# Nanobody variants against a bAvd-like domain-containing protein

The target was a bAvd-like domain-containing protein from the Parcubacteria group: MQLPNVVFEFVLKQQDIFFVLFADVKFLPRGEQVLKINYLIKHMINDTHKLSGQFSMDIPIFKKTYDFMREFYVFELDFPKKDRYTLGQRCEFYIVDVLEGVMIAAQTEKSKKLQILEGVSNKLDLLKVFIRLSADLKILSDKRYIVCQNHLQEIGRMLGGWMRSVRE

The starting nanobody, numbered sequentially like the target, was: DVQLVESGGGLVQAGGSLGLSCAASGTTISDNSMGWYRQAPGKQREMVATSNSYNYTTYADSAKGRFTISRDNAKNTVYLQMNSLKPEDTAVYYCNYNERRGFFDSEDYWGQGTQVTVSS

Computed backbone of the complex, before any changes:
Amino acid sequence: MQLPNVVFEFVLKQQDIFFVLFADVKFLPRGEQVLKINYLIKHMINDTHKLSGQFSMDIPIFKKTYDFMREFYVFELDFPKKDRYTLGQRCEFYIVDVLEGVMIAAQTEKSKKLQILEGVSNKLDLLKVFIRLSADLKILSDKRYIVCQNHLQEIGRMLGGWMRSVRE
Amino acid sequence: DVQLVESGGGLVQAGGSLGLSCAASGTTISDNSMGWYRQAPGKQREMVATSNSYNYTTYADSAKGRFTISRDNAKNTVYLQMNSLKPEDTAVYYCNYNERRGFFDSEDYWGQGTQVTVSS
């Protein structure tokens, strides 16, 4: 099974700024793929910082969004097939959008960060709507919805703090 | 049904400028990536410029400093302004729309292309 490799190849295809970091993951055993993905994401941040000339990259919000992505992927395995390819894919779309926007904001100069972060905030709000809909339709259990909501609230608090910092 | 219609191609002398546009229909471009690719005779299609939903832009090295991609979401249109054109820029230019559908799934849509010819 090469699902993690396909994820990183897809991310590289969609976002040229990430293409260098995921080339070798697809040839590893599954457990090592998860560890390699985490390692490559950490070093992608460092390499992007080095390439962009930025020296400090502390993006806890990226890690939190990525952790949510992994957990939602697991939860989605229990979605009915029809819902996985409709509602599930909409959630996946916005999760990737939020992840991408966070990475772009981290690499963007201060004067332009706020516009990007506002876009991330809008995408996060839409994601919350689709996660709530999943619970209202009984596709997510109440327990799993609470887990998702806790992730999304934490990401929202981090994003709000970042936006305020950029405004000041 | 997604359709992409390019316009603005033509013949121009080296050092000149040309503006391309791509009108999209059957979708709303604001949430997805748009781009310009080109293919010269006997060569593979190559990326020239892309713009994503955050208006983050990426350029091929050969285009940096000379070409500018922009989008107008209200007109559902993406543009490529090409300045300081060189004969090696001669190619068919294609508009690309990439519709992401999930973590692992996307689909590329292409226009029919518009010819750009740069004479020396």

All structures and binding effects here were computed, and only experiments could confirm them.

1. The first variant changed the nanobody's threonine 50 to histidine, tyrosine 56 to phenylalanine and phenylalanine 103 to histidine. Computed binding fell sharply, and no reliable pose emerged. Tyr56 had rested against target Ile104, while Phe103, in CDR3, had nestled among target Met69, Tyr73, Glu92, Ile95 and Val96. A polar histidine might suit that largely greasy patch less well, but the three changes could not be separated.

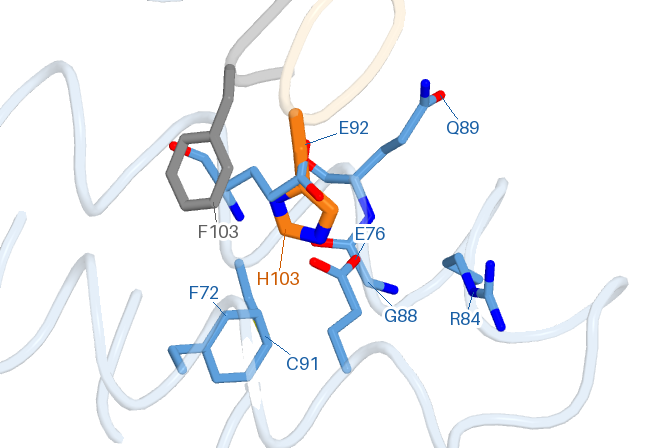
Phenylalanine 103 to histidine, overlaid on the earlier pose near target Phe72, Glu76 and Glu92, with the old side chain gray, the new one orange and target residues blue. The close-ups each come from a single predicted structure, whose polar contacts are dashed; the text follows the consensus of the predictions, so the two can differ.

2. Next came tyrosine 54 to tryptophan, asparagine 98 to arginine, phenylalanine 104 to glycine and aspartate 105 to valine. Computed binding dropped far below the incumbent, still the starting design, with no dependable pose. In CDR2, Tyr54 had hydrogen-bonded to the backbone of target Asp97 and lain against Gly101, Gly119 and Val120. Tryptophan may have been too bulky there, and glycine removed the ring that had touched target Tyr73.

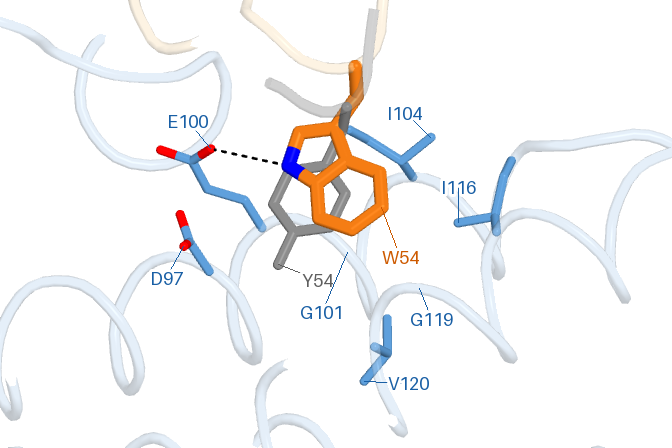
Tyrosine 54 to tryptophan, near target Asp97, Gly101, Gly119 and Val120.

3. With asparagine 55 to tyrosine, phenylalanine 104 to valine and aspartate 108 to leucine, computed binding went down steeply. The nanobody shifted, Phe104's contact with target Tyr73 was lost, and none of the new side chains held the target steadily. A new salt bridge from binder Asp31 to target Arg90 evidently did not compensate.

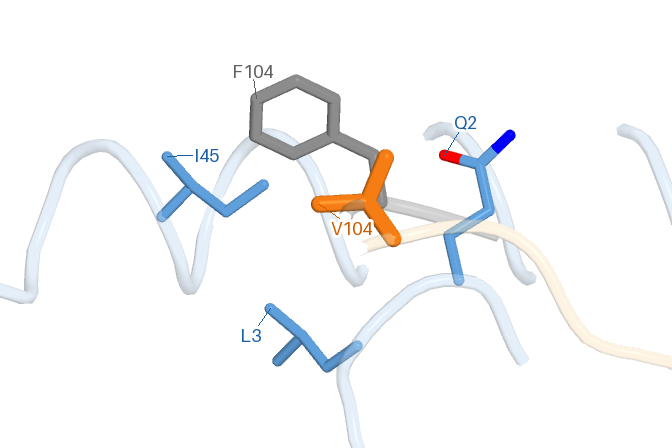
Phenylalanine 104 to valine, with the old binder overlaid on the new pose, near target Gln2, Leu3 and Ile45.

4. Changing tyrosine 56 to asparagine and asparagine 98 to aspartate brought a large fall in computed binding and left the pose unresolved. Asn98 had made no lasting contact, so the visible loss was the ring against target Ile104, which a small amide would cover poorly. The added negative charge may also have mattered.

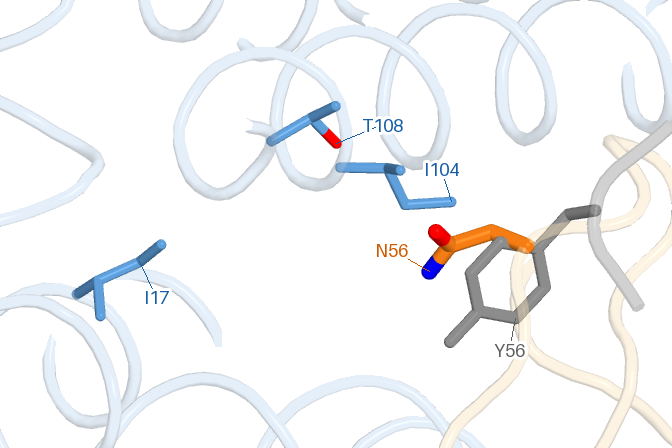
Tyrosine 56 to asparagine, near target Ile17, Ile104 and Thr108.

5. This variant combined arginine 100 to lysine with phenylalanine 103 to tyrosine. Computed binding plunged, and the placement became uncertain. Arg100 had paired with target Asp97 while lying against Phe93 and Val96. Lysine kept the charge but lacked arginine's flat, hydrogen-bonding guanidinium group, a possible explanation that the accompanying change left open.

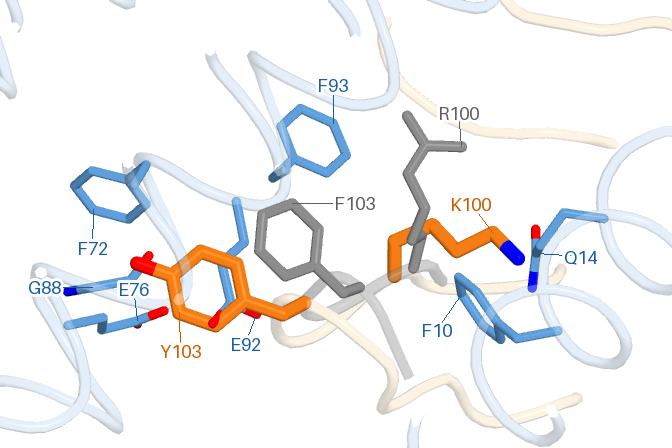
Phenylalanine 103 to tyrosine and arginine 100 to lysine, overlaid on the earlier pose near target Glu76, Glu92 and Phe93.

6. Asparagine 96 to arginine, asparagine 98 to arginine and phenylalanine 103 to tyrosine together sent computed binding up. In a shifted pose, Tyr103 kept the contacts with target Met69, Tyr73 and Glu92 and added a hydrogen bond to Glu76. Neither new arginine engaged the target steadily, so their contribution was unclear. Tyrosine could evidently be accommodated at 103, which cast suspicion on the previous variant's Lys100. This design became the incumbent.

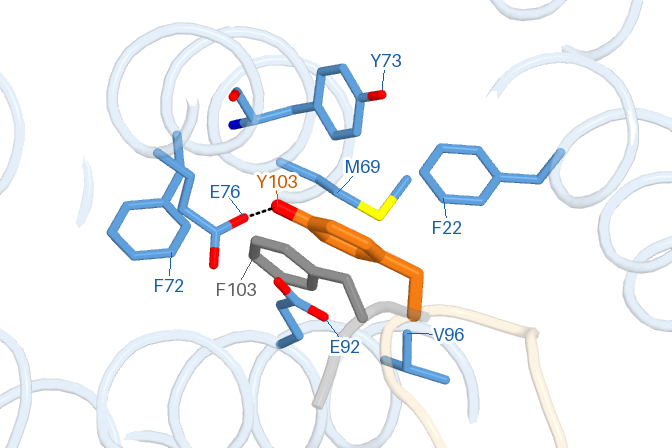
Phenylalanine 103 to tyrosine, near target Met69, Tyr73, Glu76 and Glu92.

7. After aspartate 31 to glutamate, tyrosine 103 to histidine, phenylalanine 104 to leucine and aspartate 105 to glycine, computed binding held about level. Position 31 lost its salt bridge to target Lys123. His103 hydrogen-bonded to target Tyr73, Leu104 found target Ile17 and Met44, and binder Arg96 paired with target Asp47. Gains and losses apparently balanced in the shifted pose, so histidine at 103 could be tolerated. The incumbent stayed.

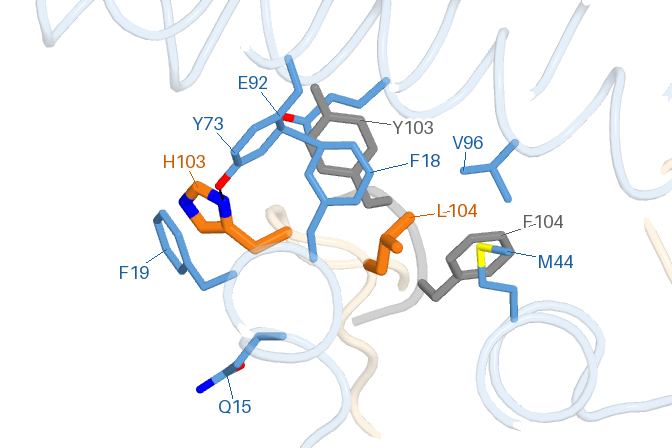
Tyrosine 103 to histidine and phenylalanine 104 to leucine, with the old binder overlaid on the new pose, near target Met44, Tyr73 and Glu92.

8. Serine 53 to tyrosine, arginine 100 to histidine and tyrosine 103 to valine drove computed binding far down, without a credible pose. A short, mostly neutral histidine would struggle to replace Arg100's salt bridge to target Asp97, and valine could not reach as far as Tyr103 had toward target Glu76.

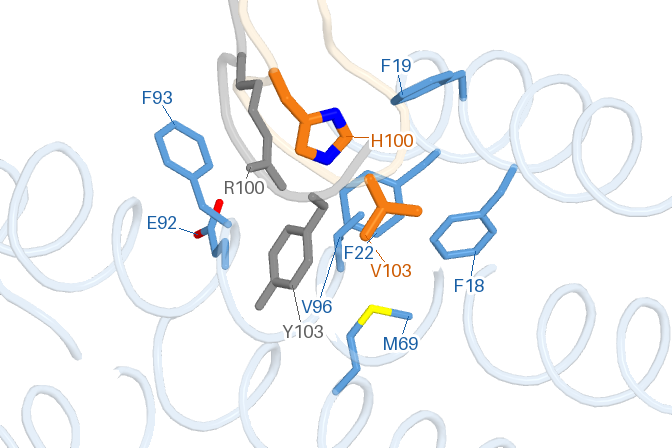
Tyrosine 103 to valine and arginine 100 to histidine, overlaid on the earlier pose near target Met69, Glu92, Phe93 and Val96.

9. The changes here were tyrosine 59 to asparagine, tyrosine 103 to phenylalanine and phenylalanine 104 to proline. Computed binding sank heavily, and no pose could be trusted. Tyr59 had made no stable target contact, and phenylalanine had already fitted at 103. Proline was therefore a plausible cause, since it constrained the loop and removed a ring that touched target Phe18, Met69 and Val96.

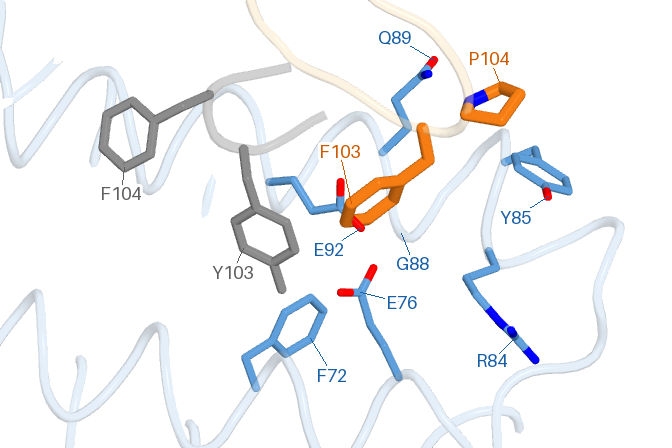
Tyrosine 103 to phenylalanine and phenylalanine 104 to proline, overlaid on the earlier pose near target Phe72, Glu76 and Glu92.

10. A variant carrying tyrosine 54 to phenylalanine, tyrosine 59 to tryptophan, arginine 100 to serine and aspartate 105 to valine showed much lower computed binding and no convincing pose. It removed both Tyr54's hydroxyl and Arg100's charge, so two links to target Asp97 were probably lost at once.

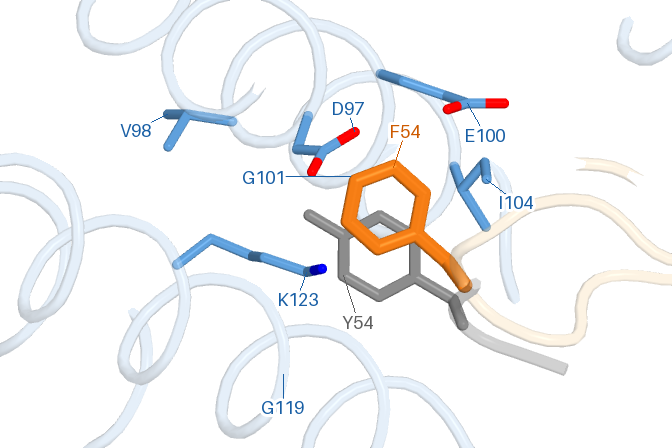
Tyrosine 54 to phenylalanine, overlaid on the earlier pose near target Asp97, Gly101 and Gly119.

11. With asparagine 52 to lysine, arginine 101 to histidine and tyrosine 103 to isoleucine, computed binding went down. Lys52 turned a hydrogen bond with target Glu100 into a salt bridge, and His101 kept the backbone bond to target Gln89. However, Ile103 lost target Tyr73 and Glu76, and the shifted pose brought binder Asp31 near the like-charged target Asp97. Those costs may have outweighed the new ion pair.

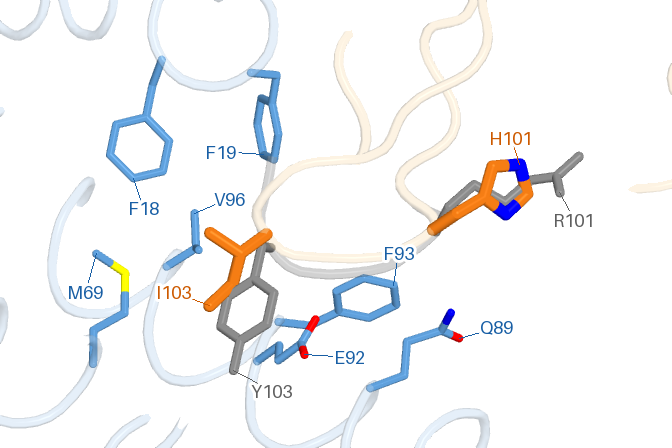
Tyrosine 103 to isoleucine and arginine 101 to histidine, near target Phe18, Met69, Gln89 and Glu92.

12. Threonine 58 to valine, arginine 100 to tyrosine and tyrosine 103 to histidine lowered computed binding greatly and left the docking unsettled. Thr58 had no regular target partner, and His103 had been tolerated in variant 7. That pointed tentatively to position 100, where tyrosine offered no charge for target Asp97.

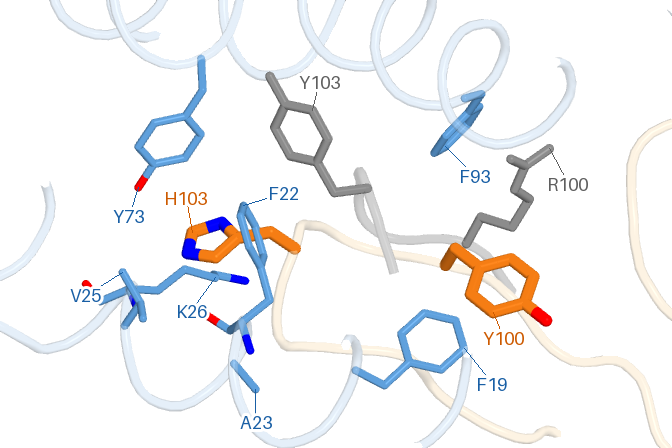
Tyrosine 103 to histidine and arginine 100 to tyrosine, overlaid on the earlier pose near target Phe22, Tyr73 and Phe93.

13. Then came asparagine 32 to glutamine, tyrosine 103 to phenylalanine, aspartate 105 to valine and aspartate 108 to threonine. Computed binding rose, making this the incumbent. Phe103 gave up the bond to target Glu76 but regained Ile95 and Val96. As the pose moved, binder Ser53 bonded to target Lys123 and Tyr56 reached target His49. Gln32 only grazed target Phe93, and Val105 and Thr108 found no steady partners. Shedding two negative charges may have helped, although no change was tested alone.

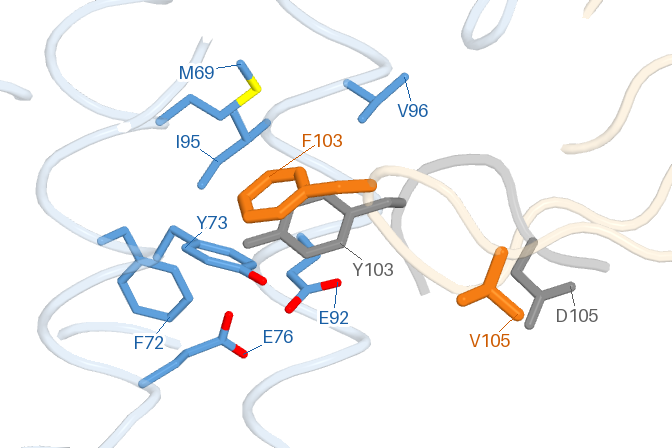
Tyrosine 103 to phenylalanine and aspartate 105 to valine, with target Met69, Tyr73, Ile95 and Val96.

14. Aspartate 31 to asparagine, tyrosine 54 to phenylalanine and arginine 100 to lysine took computed binding down a long way. Phe54 kept its packing but lost the hydrogen bond to the backbone of target Asp97. Asn31 traded a salt bridge with target Arg90 for a hydrogen bond to Lys123, and binder Ser53 and Tyr56 lost their recent gains. Lys100 still paired with target Asp97 and Glu100, so preserving those salt bridges was not enough.

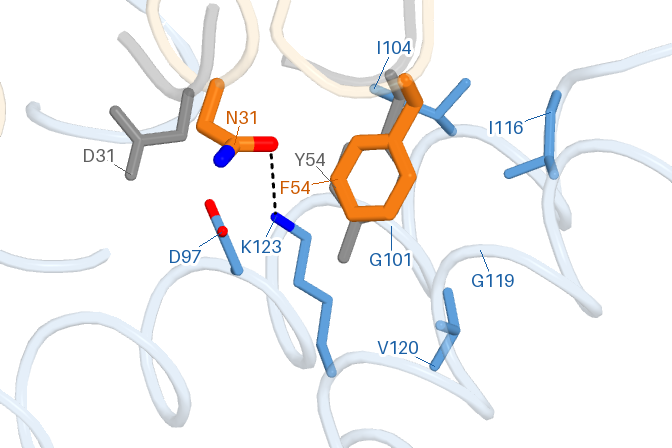
Tyrosine 54 to phenylalanine and aspartate 31 to asparagine, near target Asp97, Gly101, Val120 and Lys123.

15. Combining aspartate 31 to alanine, threonine 58 to asparagine, arginine 100 to aspartate and phenylalanine 103 to isoleucine caused a steep decline in computed binding, with no well-defined pose. Arg100 had paired with target Asp97 and Glu100, both of which would be expected to repel aspartate. The charge facing target Arg90 and the ring at 103 disappeared too.

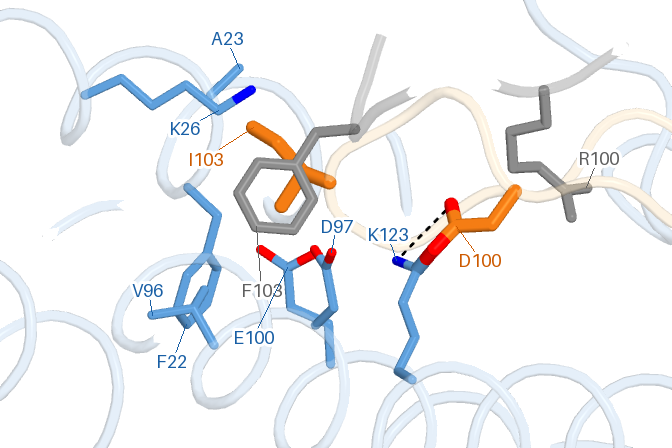
Phenylalanine 103 to isoleucine and arginine 100 to aspartate, near target Val96, Asp97 and Glu100.

16. When the changes were tyrosine 56 to lysine and phenylalanine 103 to arginine, computed binding again fell far, and the pose was indeterminate. The rings had covered target His49 and Ile104, and the patch around Met69 and Val96, respectively. Flexible, charged side chains were probably poor substitutes on such largely nonpolar surfaces.

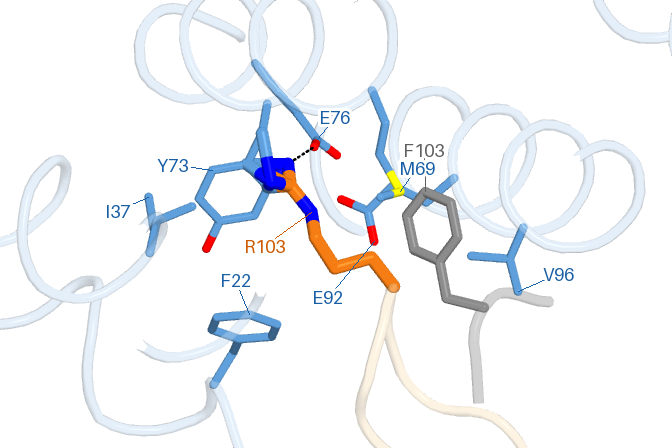
Phenylalanine 103 to arginine, near target Met69, Tyr73, Glu92 and Val96.

17. Serine 106 to glutamine and glutamate 107 to arginine raised computed binding, and the variant replaced the incumbent. Neither old residue had held the target. Now Gln106 made backbone-to-backbone hydrogen bonds with target Glu9 and Phe10, and Arg107 lay against target Val6 and Phe8. Binder Arg98 also paired with target Glu9, and Val105's backbone bonded to that of target His43. Removing a negative charge near Glu9 may have let CDR3 settle alongside the target's N-terminal strand.

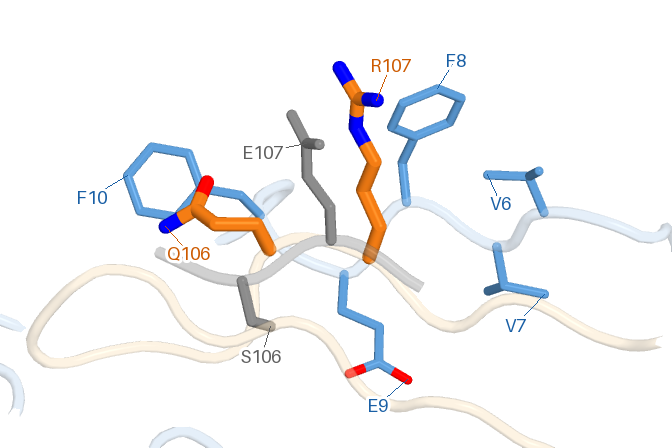
Serine 106 to glutamine and glutamate 107 to arginine, beside target Val6, Val7, Phe8, Glu9 and Phe10.

Variant 17 was the best overall, with a confidently modelled interface and computed binding far above the start. It carried Gln32, Arg96, Arg98, Val105, Gln106, Arg107 and Thr108, with position 103 back at phenylalanine.

Its sequence was: DVQLVESGGGLVQAGGSLGLSCAASGTTISDQSMGWYRQAPGKQREMVATSNSYNYTTYADSAKGRFTISRDNAKNTVYLQMNSLKPEDTAVYYCRYRERRGFFVQRTYWGQGTQVTVSS

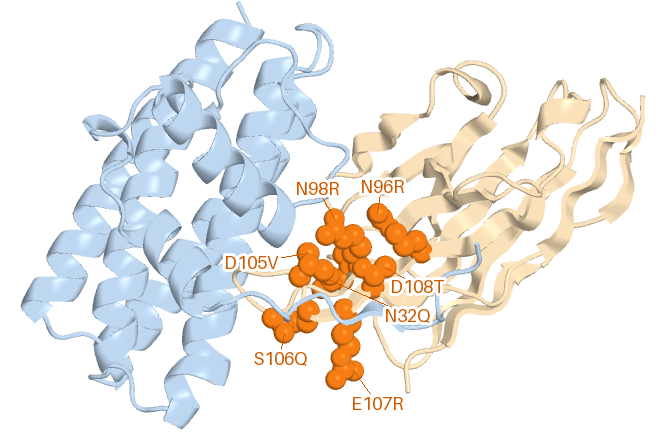
The final complex, with the target pale blue, the binder pale orange and side chains that differ from the start as orange spheres.

On the target's helices, the predictions favored tyrosine at binder position 54, lying over Gly101 and Gly119 and bonding to Asp97's backbone, and tyrosine at 56 against Ile104. They favored arginine at 100, pairing with target Asp97 while packing on Phe93 and Val96. Every variant that replaced one of these three did far worse, though always with other changes present. Position 103 did best with phenylalanine or tyrosine against target Met69, Tyr73 and Glu92, and 104 with a sizeable hydrophobic side chain. Small polar residues at 52 and 53 supplied hydrogen bonds to target Glu100 and Lys123.

Along the target's N-terminal segment, the predictions favored backbone pairing from binder residues 106, 108 and 110, with Arg98 meeting target Glu9 and Arg107 covering Val6 and Phe8. They favored a CDR3 with fewer acidic residues, and argued against negative charge at 100, charged replacements for the rings at 56 and 103, and glycine, valine or proline at 104.